Researcher: The starting design is an antibody Fv against a Streptomyces protein of the carboxymuconolactone decarboxylase family.

Target: MRAAHKLAVPASRHPRFRLRSRLAAPGLTLRERRIITVACVALDDSPVPLQSHVTAALHSGDIAKEEMDEIVLHFAAYYGFAKGEALADAVERAWSKRPD

Starting Fv: VH: DVQLQESGPSLVKPSQTLSLTCSVTGDSAKSDLISWIRKFPGNRLEYMGYVTDKGKTGYNPSLKSRISITRDTSKNQYYLDLNSVTTEDTATYYCANLDMDYWGQGTLVTVSA VL: DIVLTQSPATLSVTPGNSVSLSCRASQSVEDHLHWYQQKSHESPRLLIKYASILESGIPSRFSGSGSGTDFTLSINSVETEDFGMYFCQQVLTDLITFGGGTKLEIK

Modelled complex:
């Protein structure tokens, strides 16, 4: 099970997840958060957010193209070719539209 | 580049099904997903939903019981069906690509007795 | 639903002056916010993507800023061709939403 965000209570009000938010100065960098988010949206099978988060990560430079390709391979190893191909396609689409 | 064009009737009676076609031309082999968006009188935009090149759909929950978005892969055409329309469905309807950097010109549909 | 609130609803400006348009989100959309222009009888035209990235072919007098919940579209030295509607859009989740729009009109 990997859908950790299916909570009945918003995380901001949940005793366990609210505490984590309150205790952290941003302990993860934006780059690290983007990597986690890309994996989450790739798993959720939601094509619009998947494309948006992959594009934001690549075009900001927070994740390099070669790093994203490694994320694709890692993700596919755990969740299979169909979802892995969807993630790879989103990466290639974002890469083809990158600003100079 | 991609070109999109909406087509269908401009007048629909209440309780009928509104049916529109989005035709995609140009570099259409690269179309991953087509979205439908509508603009009401008064300039409010509403995202209606999408269909992917593999047939997966996602719909605005406010429309979920009435909307169907489909694709004919042989014609590179995408279809919007909205059932049981009322005058509140009067709007200009657009199709757009995944990134919404390409939009059709829009087609005004008036729902009137 | 993520609600986007645009202000002001109407903004009157003399060409040559600069303006700023506001979009506020009901919850953080990070940088997943886009700006569109729509002139009468035309389809929306993408201006700014990911809060601050200028779309290819858009004049440099347009710029965007902000992240999280507060976003601004700025037009430096408004030209007569800039009058029309401006919409913000969030794409953080599958339920894409748009702001109510700001009408930019000649003073």
């Amino acid at each position: 099970m990997r859908a950790a965000h299916k909570l009945a209570v918003p995380a901001s009000r949940h005793p366990r997840f609210r505490l984590r938010s309150r205790l952290a100065a941003p302990g993860l960098t934006l780059r690290e958060r983007r990597i986690i988010t890309v994996a989450c949206v790739a798993l959720d099978d939601s094509p619009v957010p998947l494309q948006s988060h992959v594009t934001a990560a690549l075009h900001s430079g927070d994740i390099a193209k070669e790093e994203m390709d490694e994320i694709v391979l890692h993700f596919a190893a755990y969740y299979g070719f169909a979802k892995g191909e969807a993630l790879a396609d989103a990466v290639e689409r974002a890469w083809s539209k990158r600003p100079d | 580049d991609v070109q999109l064009q909406e087509s269908g009737p401009s007048l629909v009676k209440p309780s009928q099904t509104l049916s529109l076609t989005c035709s995609v031309t140009g570099d259409s082999a690269k179309s991953d997903l087509i979205s439908w968006i509508r603009k009401f009188p008064g300039n409010r935009l509403e995202y209606m939903g999408y269909v992917t090149d593999k047939g997966k759909t996602g719909y605005n929950p406010s429309l979920k019981s009435r909307i169907s978005i489909t694709r004919d892969t042989s014609k590179n055409q995408y279809y919007l069906d909205l059932n049981s329309v009322t005058t509140e469905d009067t709007a200009t309807y657009y199709c757009a690509n995944l990134d919404m950097d390409y939009w059709g010109q829009g087609t005004l549909v008036t729902v009137s007795a | 639903d993520i609600v986007l609130t645009q202000s002001p609803a109407t903004l009157s400006v003399t060409p040559g002056n600069s303006v700023s348009l506001s979009c506020r989100a009901s919850q953080s959309v990070e940088d997943h916010l886009h700006w569109y222009q729509q002139k009468s009888h035309e389809s929306p035209r993408l201006l700014i993507k990911y809060a601050s990235i200028l779309e290819s072919g858009i004049p440099s007098r347009f710029s965007g800023s902000g992240s999280g919940t507060d976003f601004t579209l700025s037009i430096n030295s408004v030209e007569t061709e800039d009058f029309g509607m401006y919409f913000c859009q969030q794409v953080l989740t599958d339920l894409i939403t748009f702001g109510g729009g700001t009408k930019l009109e000649i003073k």

How does it sit?

Modeller: All structures and effects here are computed predictions, not measurements. Numbering runs sequentially along each chain. HC and LC mark the antibody's heavy and light chains, and unmarked residues are the target's.

The HC gathers around Pro47, with HC Leu98 reaching Val48, Gln51 and Arg93. LC His32 and LC Tyr50 lie along the helix from Ser52 to Ala56. Salt bridges join LC Asp31 to Arg34, and HC Asp99 and HC Asp101 to Lys97.

Researcher: What about HC Tyr50Phe, HC Asn97His, LC Asp31Glu and LC Tyr50Lys together?

Modeller: Beforehand, HC Tyr50 rests on Pro47, HC Asn97 grazes Lys97, LC Asp31 pairs with Arg34, and LC Tyr50 covers Ser52, Thr55 and Ala56. Predicted affinity is lower. HC Phe50 and LC Glu31 keep their partners, but HC His97 finds none and LC Lys50 loses Ser52. Lysine may cover the helix less well than a ring, though no change is isolated.

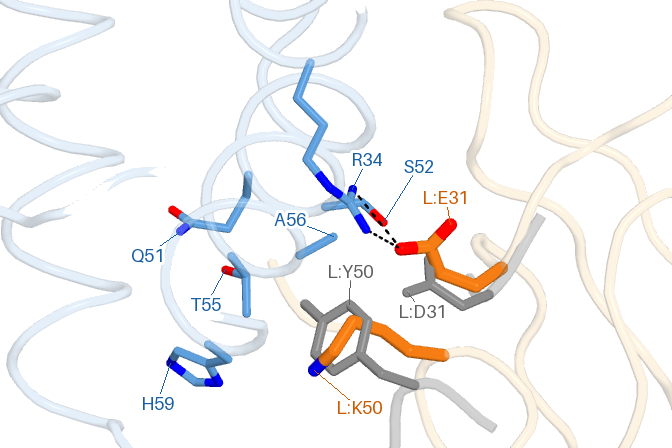
LC Tyr50Lys and LC Asp31Glu near Arg34, Ser52, Thr55 and Ala56, with old side chains gray, new ones orange and target residues blue. Each close-up shows one of several predicted models, with close polar atoms joined by dashes; the text counts only contacts that most of the models share.

Researcher: And HC Lys56Glu with LC Asp31Ile?

Modeller: HC Lys56 lies against Asp45, and LC Asp31 bridges to Arg34. The pair is expected to reduce affinity. HC Glu56 has no stable contact, and LC Ile31 trades the bridge for packing on Ala56. Both changes probably spoil a charge match.

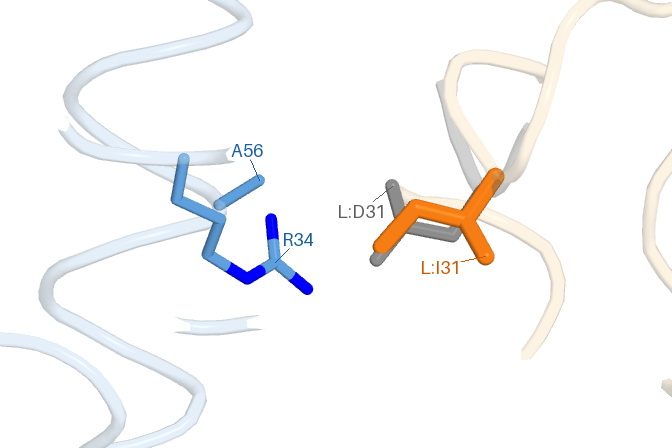
LC Asp31Ile with Arg34 and Ala56.

Researcher: How about HC Asp32Val, HC Lys56Arg, HC Leu98Phe and LC Tyr50Lys?

Modeller: HC Asp32 skims Arg93, HC Lys56 meets Asp45, HC Leu98 sits against Val48, Gln51 and Arg93, and LC Tyr50 covers the helix. This is a large predicted loss. The variant has no reliable placement, so contacts cannot explain it.

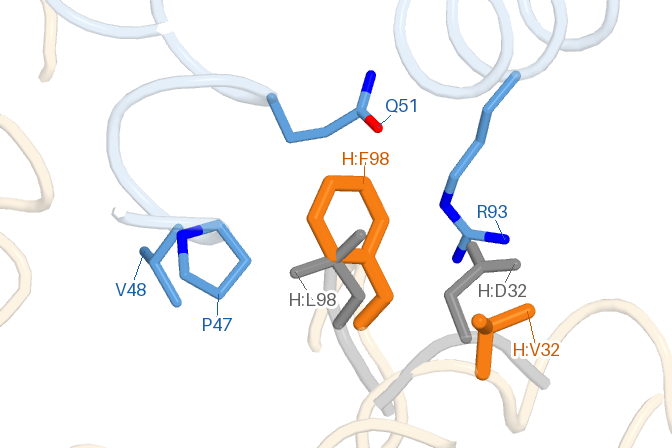
HC Leu98Phe and HC Asp32Val laid onto the earlier pose, near Pro47, Val48, Gln51 and Arg93.

Researcher: What does LC Asp31Trp do alone?

Modeller: It replaces the acid paired with Arg34, and is expected to hurt. The indole packs on Leu30 and Arg34, which apparently does not make up for the salt bridge.

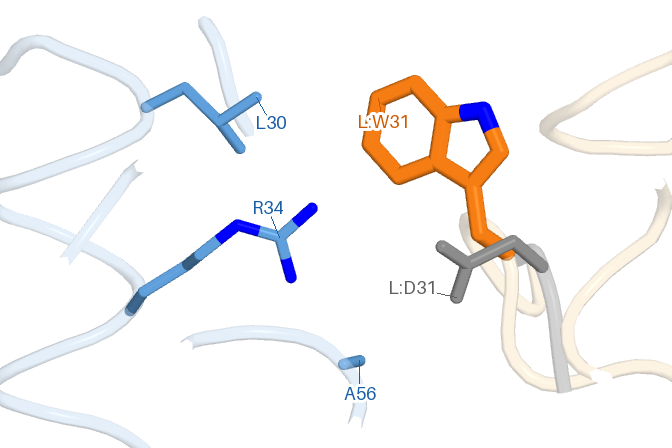
LC Asp31Trp with Leu30, Arg34 and Ala56.

Researcher: What about HC Lys54Arg with LC Asp94Ser?

Modeller: HC Lys54 has no regular partner, while LC Asp94 rests on Ser46 and Pro49. The combination is predicted to be neutral and is not kept. HC Arg54 bridges to Glu85 and Asp89, but LC Ser94 makes only glancing contact and HC Asp101 loses Lys97. These may cancel out.

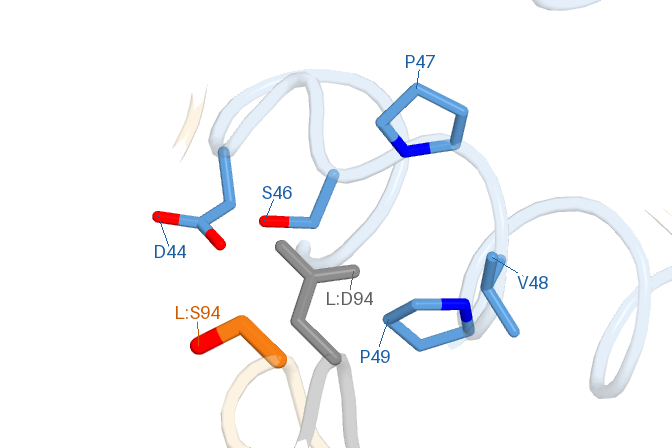
LC Asp94Ser beside the stretch from Asp44 to Pro49.

Researcher: And HC Tyr50Arg with LC Asp31Trp?

Modeller: The old residues contact Pro47 and Arg34, respectively. Predicted affinity is far lower, with no dependable pose. LC Asp31Trp alone costs less, so the arginine probably adds to the damage, perhaps because a charge suits the nonpolar proline poorly.

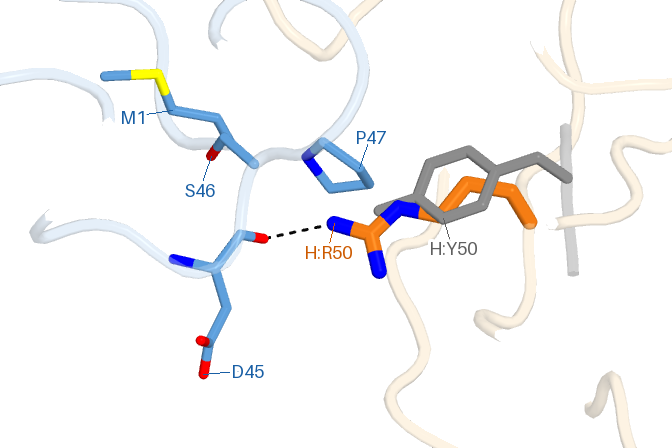
HC Tyr50Arg near Asp45, Ser46 and Pro47.

Researcher: How do HC Asp32Gly and LC Ile96Tyr fare?

Modeller: HC Asp32 brushes Arg93, and LC Ile96 leans on Val48. The result is a predicted loss. HC Gly32 and LC Tyr96 have much the same contacts, leaving the reason unclear.

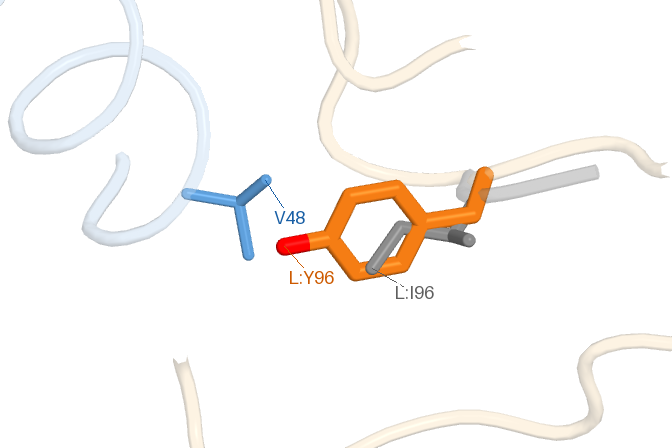
LC Ile96Tyr with Val48.

Researcher: What about HC Asp32Tyr?

Modeller: The aspartate makes only marginal contact with Arg93. Tyrosine is expected to enhance affinity, and this variant becomes the current lead. It packs on Arg93 and hydrogen-bonds to it, while HC Lys56 gains a salt bridge with Asp45. The ring likely offers the reach and flat surface that suit an arginine.

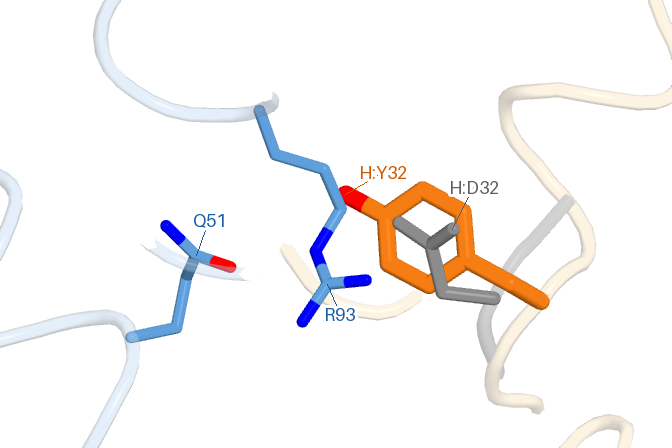
HC Asp32Tyr with Gln51 and Arg93.

Researcher: And HC Tyr32Leu from there?

Modeller: That replaces the ring packed and hydrogen-bonded against Arg93. It is predicted to be deleterious. Leucine holds no lasting contact, and the bridge from HC Lys56 to Asp45 disappears. Hydrophobicity alone seems insufficient here.

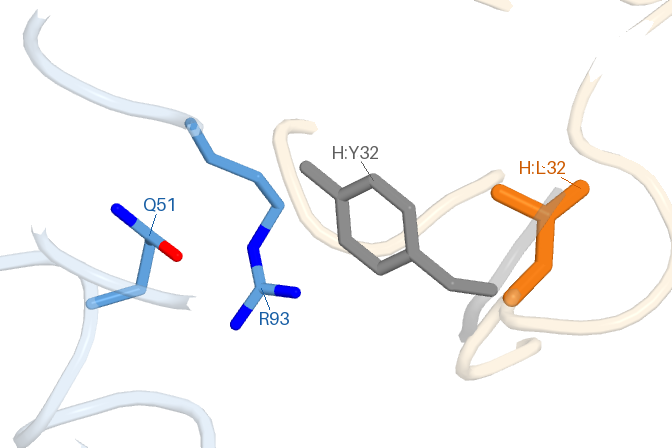
HC Tyr32Leu with Gln51 and Arg93.

Researcher: What about LC Tyr50Phe with LC Val91Thr?

Modeller: LC Tyr50 covers Ser52, Thr55 and Ala56, and LC Val91 just reaches Val48, Pro49 and Ser52. Predicted affinity is about the same, so the current lead stays. LC Phe50 keeps the packing, suggesting the hydroxyl is dispensable. LC Thr91 hydrogen-bonds to Ser52 without evident net benefit.

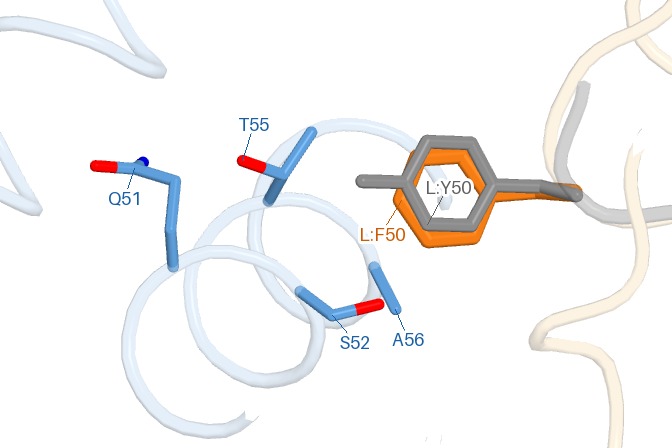
LC Tyr50Phe with Gln51, Ser52, Thr55 and Ala56.

Researcher: And HC Tyr32Trp with LC Tyr50Phe?

Modeller: The HC tyrosine engages Arg93, and the LC tyrosine lies on Ser52, Thr55 and Ala56. This is a predicted gain, and both changes enter the current lead. HC Trp32 gives up the hydrogen bond but spans Pro47, Gln51 and Arg93. LC Phe50 keeps Thr55 and Ala56, and LC Asp94 gains a hydrogen bond to the Val48 backbone. The broader indole is a plausible cause, though it is not isolated.

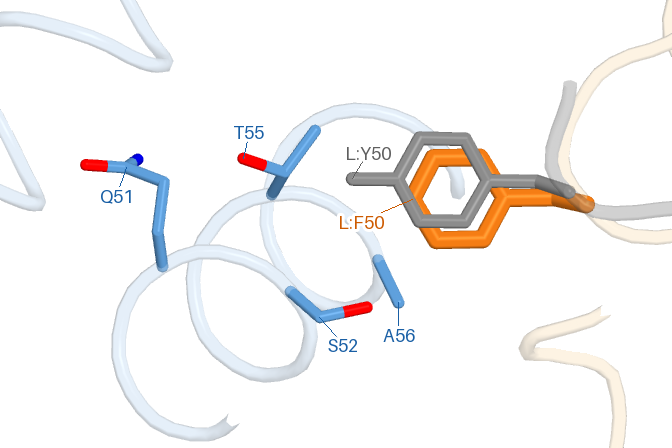
LC Tyr50Phe against Gln51, Ser52, Thr55 and Ala56.

Researcher: How about HC Trp32Glu, LC Phe50Tyr, LC Thr93Gly and LC Asp94Asn?

Modeller: HC Trp32 spans Pro47, Gln51 and Arg93, and LC Phe50 covers Thr55 and Ala56. LC Thr93 touches His5, while LC Asp94 contacts Ser46 and Val48. The set is expected to reduce affinity sharply. The pose moves, HC Glu32 has no steady partner, and LC Gly93 and LC Asn94 only graze the target. LC Tyr50 keeps the packing. Losing the indole may matter, but the changes cannot be separated.

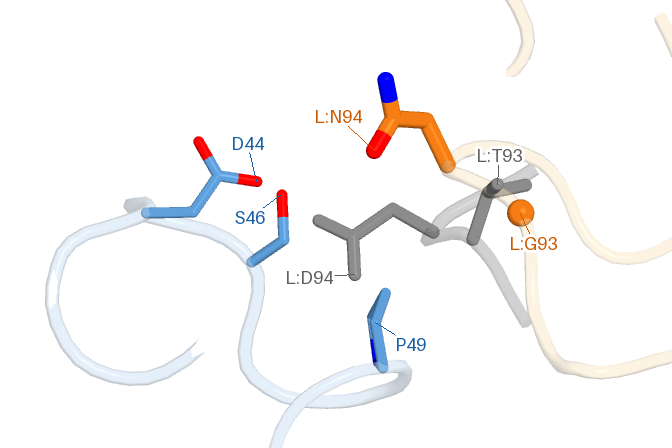
LC Asp94Asn and LC Thr93Gly near Asp44, Ser46 and Pro49, with the old binder laid onto the new pose.

Researcher: What does HC Asp99Glu do?

Modeller: It lengthens the acid paired with Lys97. The predicted effect is neutral, and the current lead stands. Glutamate keeps the bridge and adds packing on Gln51, but the pose shifts, HC Trp32 loses its contacts, and HC Asp53 nears the like-charged Asp89. New packing by HC Leu33 on Arg93 and HC Leu98 on Pro47 may compensate.

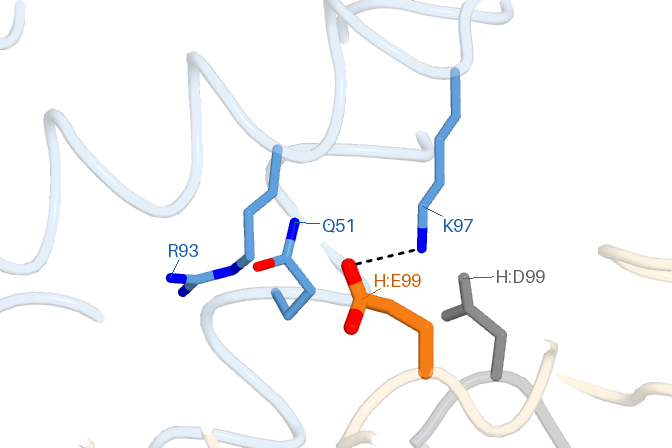
HC Asp99Glu with Gln51, Arg93 and Lys97.

Researcher: And LC Phe50Tyr with LC Val91Ser?

Modeller: LC Phe50 rests on Thr55 and Ala56, and LC Val91 skims Val48, Pro49 and Ser52. Together they are expected to hurt. LC Tyr50 regains Ser52 and LC Ser91 hydrogen-bonds to it, but the Fv shifts, taking HC Trp32 off its partners and bringing HC Asp53 near Asp89. Those costs may outweigh the local additions.

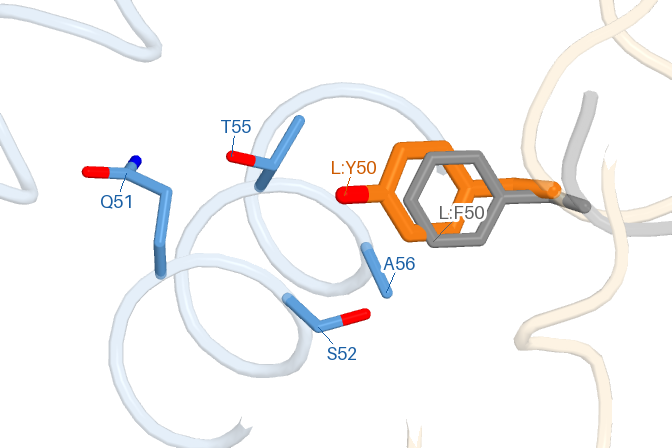
LC Phe50Tyr with Gln51, Ser52, Thr55 and Ala56.

Researcher: What about LC His32Ile, LC Phe50Tyr, LC Val91Ser and LC Leu92Ala?

Modeller: LC His32 packs on and hydrogen-bonds to Ser52 and His53, and LC Leu92 leans on His53. LC Phe50 and LC Val91 start as just described. Predicted affinity is higher, making this the current lead.

In a shifted pose, LC Ile32 packs on Ser52, His53 and Ala56, and LC Tyr50 covers Ser52, Thr55 and Ala56. LC Ser91 hydrogen-bonds to Ser52 through side chain and backbone, and LC Ala92 makes a backbone hydrogen bond to His53. HC Trp32 keeps its partners and HC Lys54 bridges to Asp89, although LC Asp94 loses Val48. The difference from the previous variant is LC His32Ile plus LC Leu92Ala, so that pair makes the set favorable, perhaps by letting the LC settle against the helix.

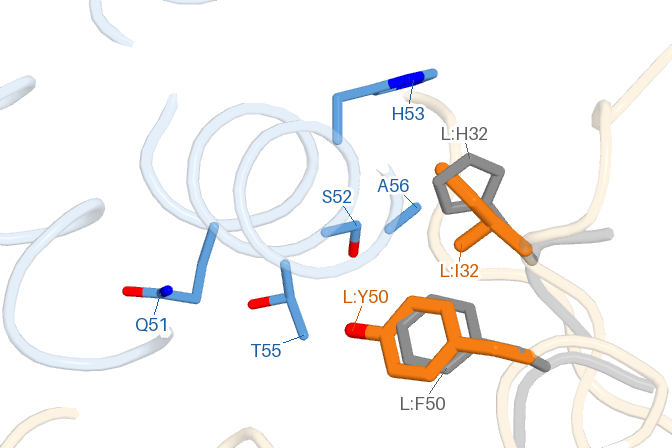
LC His32Ile and LC Phe50Tyr with Ser52, His53, Thr55 and Ala56.

Researcher: Which design is best overall?

Modeller: That one, with a confidently modelled interface and predicted affinity far above the start. It carries HC Asp32Trp, LC His32Ile, LC Val91Ser and LC Leu92Ala, with LC Tyr50 restored.

Final Fv: VH: DVQLQESGPSLVKPSQTLSLTCSVTGDSAKSWLISWIRKFPGNRLEYMGYVTDKGKTGYNPSLKSRISITRDTSKNQYYLDLNSVTTEDTATYYCANLDMDYWGQGTLVTVSA VL: DIVLTQSPATLSVTPGNSVSLSCRASQSVEDILHWYQQKSHESPRLLIKYASILESGIPSRFSGSGSGTDFTLSINSVETEDFGMYFCQQSATDLITFGGGTKLEIK

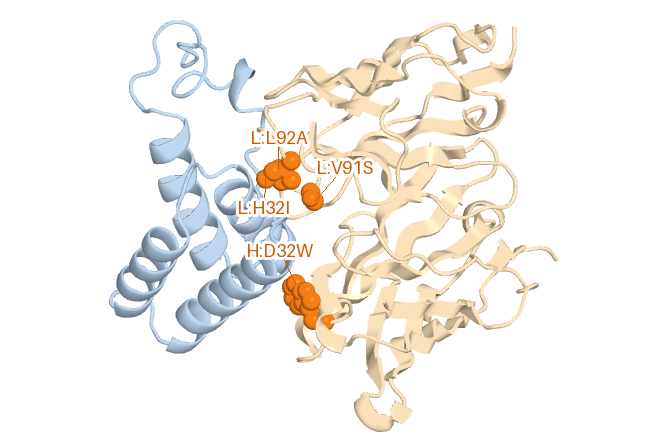
The final complex, with the target pale blue, the binder pale orange and side chains that differ from the start as orange spheres.

Researcher: What does this target want from a binder?

Modeller: The predictions favor a large aromatic at HC position 32 against Arg93, with tryptophan also reaching Pro47 and Gln51. HC Leu33, HC Tyr50, HC Leu98 and LC Ile96 supply nonpolar cover for Pro47 and Val48. Along the helix from Ser52 to Ala56, they favor a ring at LC position 50, and isoleucine at LC position 32 combined with small residues at LC positions 91 and 92. Around these sit matched charges: LC Asp31 with Arg34, an acid at HC position 99 with Lys97, HC Lys56 with Asp45, and HC Lys54 with Asp89.

They argue against leucine at HC position 32 and against trading LC Asp31 for hydrophobic bulk. With less certainty, since these come in combinations, they disfavor a basic residue at position 50 of either chain and an acid facing Asp45. An added hydrogen bond or salt bridge is not enough for a predicted gain when contacts elsewhere give way.